Scientist: The target is a type III toxin-antitoxin system ToxN/AbiQ family toxin from Bacillota: MTGLNFYVITDEYVKYLHNFDNTVVENKDPINRYFDRKYIGVVFELNEFKYFAPLSSFKNKHRKMKEAIDFIKIGTMAVINLNNMIPVPEGEITYCNIEKQDDMRYRQLLRNEYDICKHKENHIIKNAKSLYNKVTNYNSFIAERCCDFKLLEDKCREWSK

The starting nanobody, numbered sequentially along its chain, is: EVQLVESGGGLVQPGGSLTLSCAASGFTFSLYKMAWYRQAPGKKRELVAGINYKGSTRYMDSVKGRFTISRDNAKNSVYLQMNSLRAEDTAVYYCAAFYPTPDGYKDYWGQGTLVTVSS

Colleague: Every structure and binding outcome here is computed rather than measured.

Scientist: Is binding to the target diminished in the nanobody's K33Y variant?

Colleague: Yes, predicted binding is greatly diminished. Lys33 in CDR1 hydrogen-bonds to the target's Thr23 and the backbone of Glu144 and Cys146. With tyrosine, no reliable binding arrangement emerges, suggesting that a bulky, neutral ring cannot replace the flexible, charged lysine.

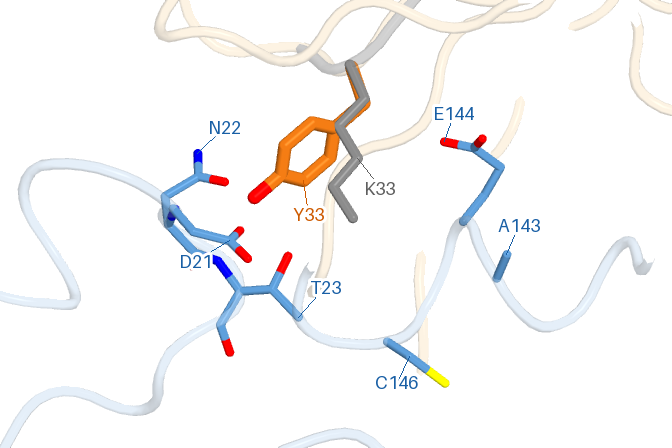
K33Y laid onto the earlier pose near target Thr23, Glu144 and Cys146, with the old side chain gray, the new one orange and target residues blue. The close-ups each come from a single predicted structure, whose polar contacts are dashed; a bond that most other predictions lack is treated as absent in the text.

Scientist: If we swap in L31A, does the binder hold on any differently?

Colleague: Yes, it is predicted to lose much of its hold. Leu31 in CDR1 hydrogen-bonds through its backbone to target Asn22, while the variant cannot be placed with confidence. Alanine has the same backbone, so that contact doesn't explain the loss.

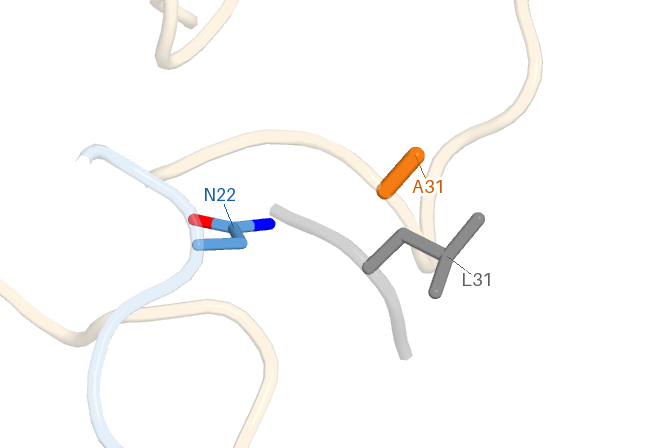
L31A beside target Asn22.

Scientist: Is binding impaired by Y105N?

Colleague: Yes, severely, in the prediction. Tyr105 in CDR3 rests against the target's helical residues Phe141 and Arg145, and with asparagine the complex becomes uncertain. A small polar side chain probably cannot cover that surface as a ring does.

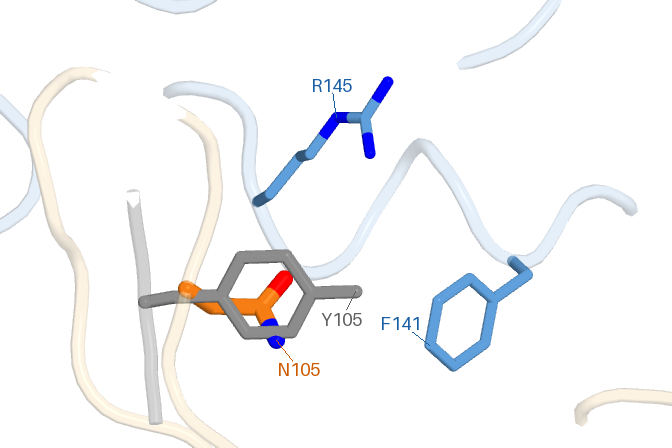
Y105N laid onto the earlier pose, with target Phe141 and Arg145.

Scientist: Is the effect of S56Y on affinity positive, negative, or null?

Colleague: Strongly positive, as modelled, making this the running best. Ser56 in CDR2 only grazes target Asp148 and Leu151. Tyrosine lies against Phe20, Leu151 and Lys155 and hydrogen-bonds to that lysine, plausibly covering a greasy patch serine leaves exposed. Elsewhere, binder Lys33 trades its bonds to target Thr23 and Cys146 for a salt bridge with Glu144, which also gains a hydrogen bond from framework Tyr37.

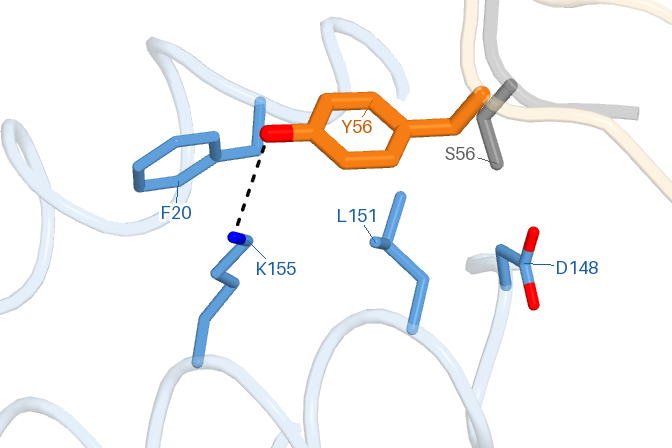
S56Y among target Phe20, Asp148, Leu151 and Lys155.

Scientist: Should Y56L bind worse than this running best?

Colleague: Yes, it is expected to bind far worse. No dependable pose remains to replace tyrosine's contacts with target Phe20, Leu151 and Lys155. Hydrophobicity alone seems insufficient; the ring's reach, flat face or hydroxyl may matter.

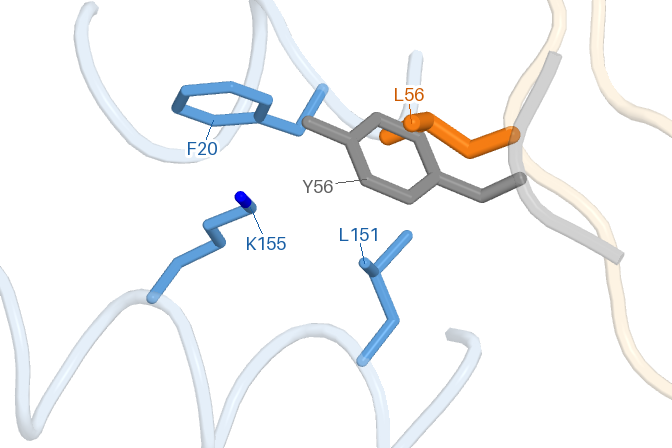
Y56L with target Phe20, Leu151 and Lys155.

Scientist: Say what Y53R does to the interaction.

Colleague: Nothing notable; the predicted interaction holds, and Tyr53 stays. This CDR2 residue touches target Asp21 and Asn22 and hydrogen-bonds to the backbone of His18 and Asn22. Arginine keeps only the packing against Asn22, so those bonds appear dispensable.

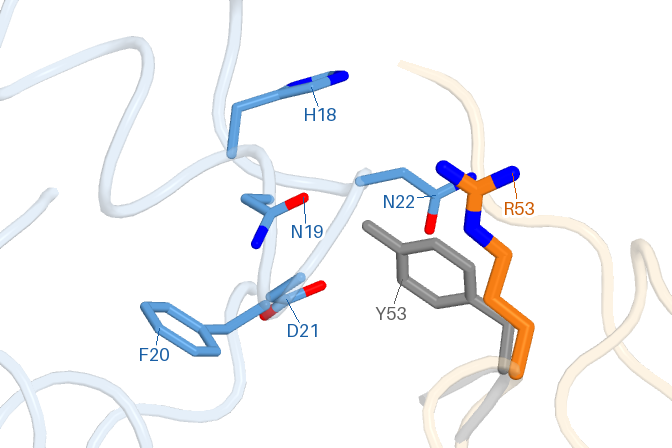
Y53R along target His18 through Asn22.

Scientist: Is binding diminished in the Y105R variant?

Colleague: Yes, computed binding is diminished. Binder Tyr105 now leans on target Arg145. Arginine also reaches Phe141 and Glu144, but brings its positive charge close to Arg145, and repulsion may outweigh the added contact.

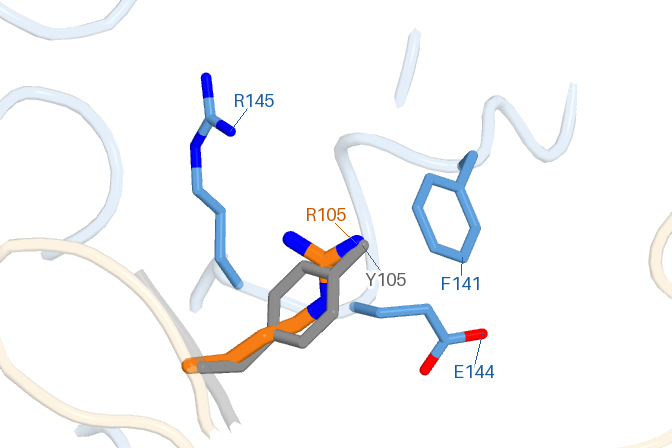
Y105R near target Phe141, Glu144 and Arg145.

Scientist: With P102G swapped in, does the binder hold on differently?

Colleague: Yes, it is predicted to hold on better, and the change joins S56Y in the running best. Pro102 in CDR3 skims target Asn81, Asn83 and Asn84, whereas glycine makes no lasting contact. Its neighbour Asp103 gains a salt bridge to target Lys59 and a backbone hydrogen bond to Lys61, though it leaves Met65. Removing proline's constraint may let the loop settle better.

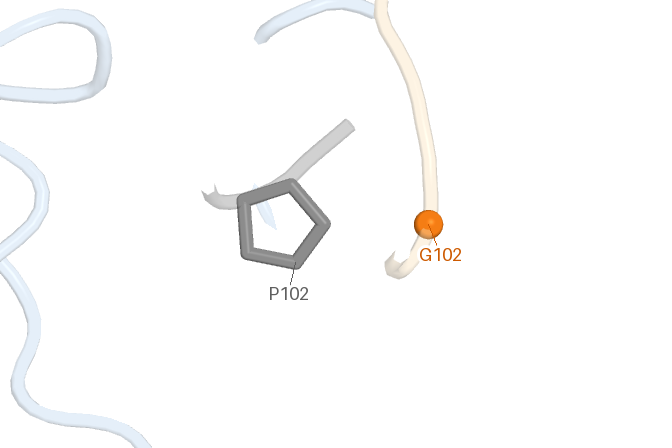
P102G with the old binder laid onto the new pose and no target residue close enough to draw.

Scientist: Is binding impaired by P100G?

Colleague: No, predicted binding is preserved, though the change isn't kept. Pro100 in CDR3 sits against target Thr23, which glycine hardly reaches, so that packing seems to contribute little.

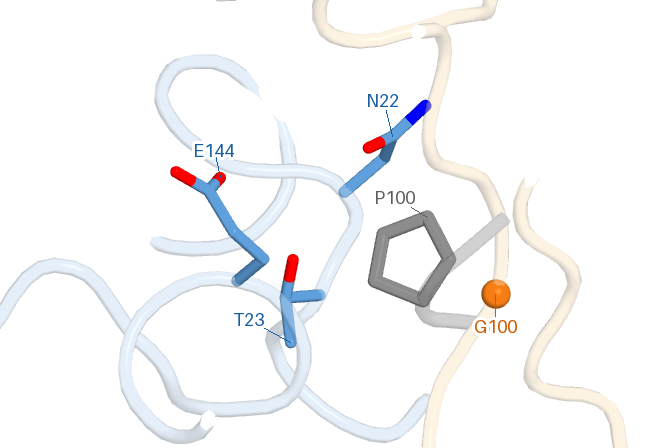
P100G near target Asn22, Thr23 and Glu144.

Scientist: Is the effect of R58F on affinity positive, negative, or null?

Colleague: Strongly negative, by prediction. Arg58 in CDR2 forms a salt bridge with target Glu144, while phenylalanine finds no stable partner. Losing a positive charge beside that acidic residue is the likely cost.

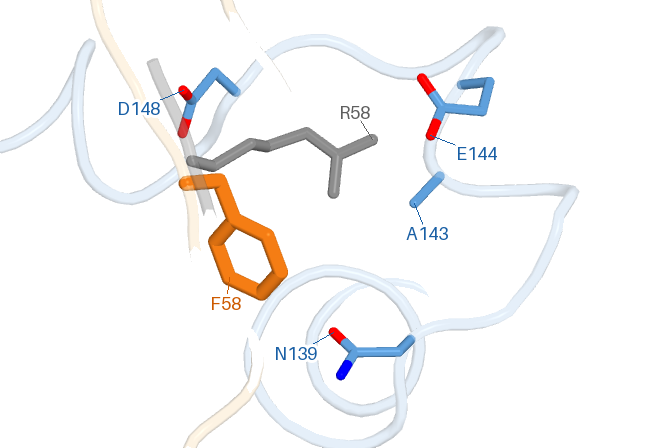
R58F with target Asn139, Ala143, Glu144 and Asp148.

Scientist: Should G104T bind worse than the running best?

Colleague: No, it is expected to bind about the same, so glycine stays. Neither residue at this CDR3 position steadily engages the target. Neighbouring Asp103 gives up its salt bridge to target Lys59 and backbone bond to Lys61 but gains a hydrogen bond to His62, suggesting some freedom in its partners.

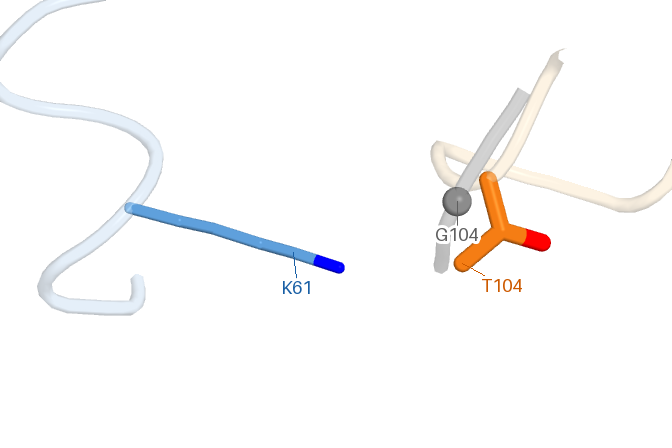
G104T near target Lys61.

Scientist: Say what Y53H and P100T together do to the interaction.

Colleague: They tighten the modelled interaction, and both enter the running best. Binder His53 still touches target Asp21 and Asn22 but lacks tyrosine's bonds to the backbone of His18 and Asn19. Binder Thr100 meets target Thr23 as proline did. The binder's Tyr56 regains its hydrogen bond to target Lys155, but that also happens with P100G, without benefit. The contacts leave the gain unexplained, and neither change can take the credit alone.

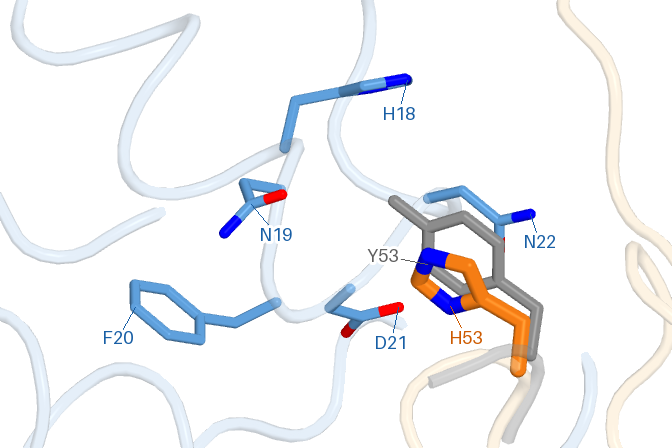
Y53H along target His18 through Asn22.

Scientist: Is binding diminished in the Y105W variant?

Colleague: No, it is predicted to be undiminished, and tyrosine stays. Tryptophan keeps the contact with target Arg145 and adds Phe141 and Glu144. Arginine reaches the same residues yet fares worse, so a large, uncharged ring seems to suit this spot.

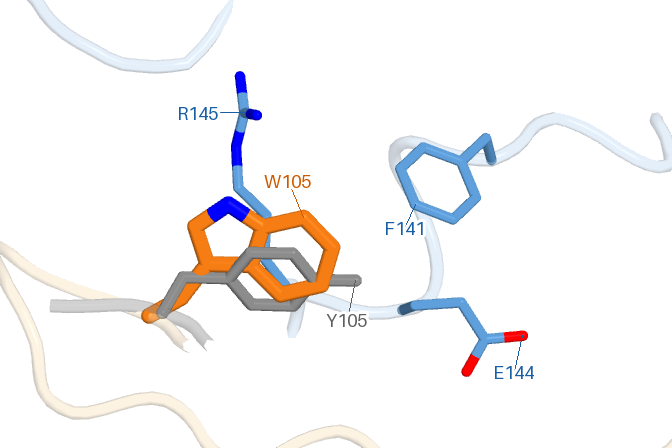
Y105W near target Phe141, Glu144 and Arg145.

Scientist: If we swap in G102L, does the hold change?

Colleague: Not really; the modelled hold is about the same, and glycine remains. Leucine adds contact with target Val25 and Asn81 where glycine has none. The earlier gain here therefore probably reflects removing proline more than any need for glycine.

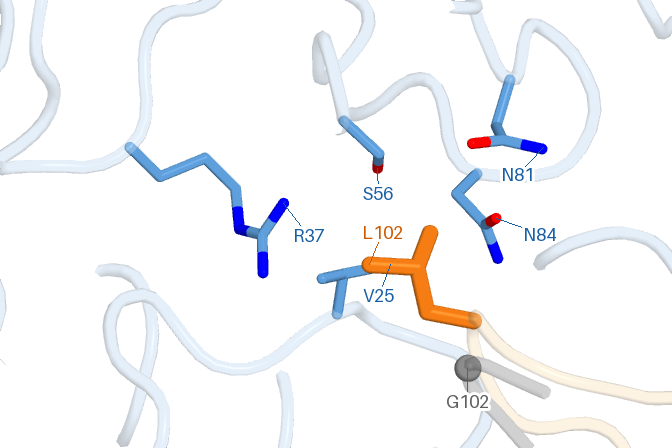
G102L with target residues including Val25 and Asn81.

Scientist: Is binding impaired by Y99L?

Colleague: No, it's preserved in the prediction, and the running best stands. Both residues at this CDR3 position merely brush target Asn22, so there is apparently little to lose.

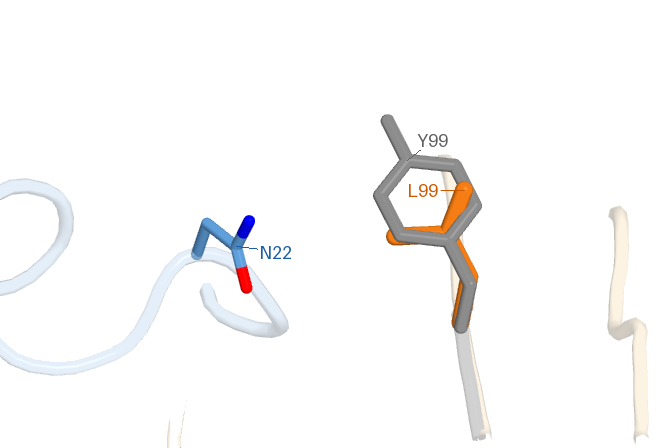
Y99L beside target Asn22.

Scientist: Is the effect of K33E on affinity positive, negative, or null?

Colleague: The computed effect is strongly negative. Binder Lys33 lies against target Glu144, forming a salt bridge and bonding to its backbone. With glutamate the nanobody sits differently, and that residue meets target Ser140 and Phe141 instead. Glu144 probably repels it, and the loss with neutral tyrosine suggests that lysine's own bonds matter too.

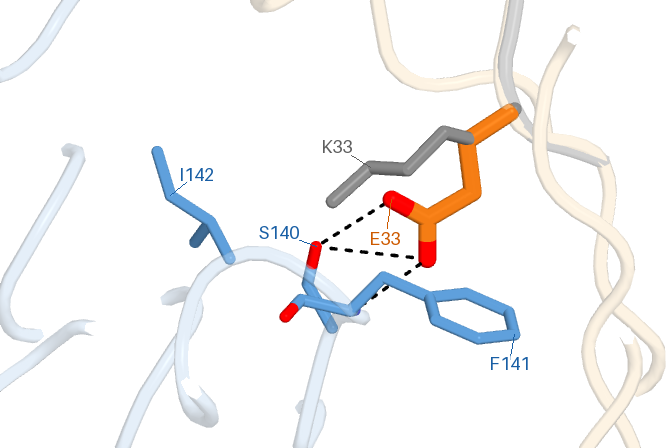
K33E with the old binder laid onto the new pose, near target Ser140, Phe141 and Ile142.

Scientist: Should the variant combining Y56Q and Y105R bind worse than the running best?

Colleague: Yes, it is predicted to bind far worse. Binder Gln56 keeps target Leu151 but loses Phe20 and Lys155. Binder Arg105 gains a salt bridge to target Asp70, yet sits against the like-charged Arg145. The salt bridge from binder Lys33 to target Glu144 also disappears. Y105R is unfavorable alone in an earlier design, but the share due to Y56Q isn't isolated.

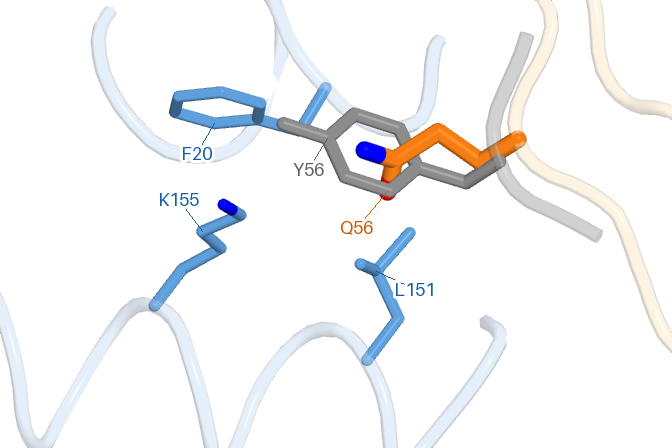
Y56Q with target Phe20, Leu151 and Lys155.

Scientist: Which design ranks best overall?

Colleague: The one carrying Y53H, S56Y, P100T and P102G, which has a confidently modelled interface and is predicted to bind far better than the start: EVQLVESGGGLVQPGGSLTLSCAASGFTFSLYKMAWYRQAPGKKRELVAGINHKGYTRYMDSVKGRFTISRDNAKNSVYLQMNSLRAEDTAVYYCAAFYTTGDGYKDYWGQGTLVTVSS

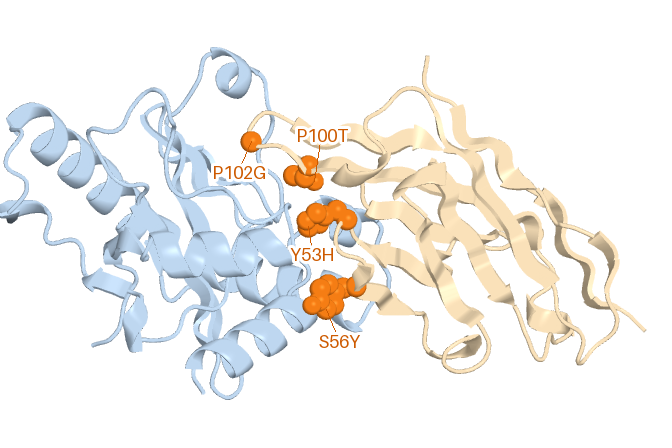
The final complex, with the target pale blue, the binder pale orange and side chains that differ from the start as orange spheres.

Scientist: What does this target want from a binder?

Colleague: The predictions favor positive side chains at binder positions 33 and 58, lysine and arginine, both paired with target Glu144. They favor tyrosine at 56 against target Phe20, Leu151 and Lys155, and tyrosine or tryptophan at 105 against target Arg145. Binder Leu31 is worth keeping, though the reason is unclear. Framework Tyr37, Arg45 and Trp109 contact target Phe141, but no variant tests them.

Binder positions 53, 99, 100 and 104 look more tolerant, with His53 and Thr100 favored as a pair, and 102 accepts glycine or leucine. The predictions argue against proline at 102, serine or leucine at 56, a small polar or positive side chain at 105, and removing or reversing the positive charges that face the target's Glu144.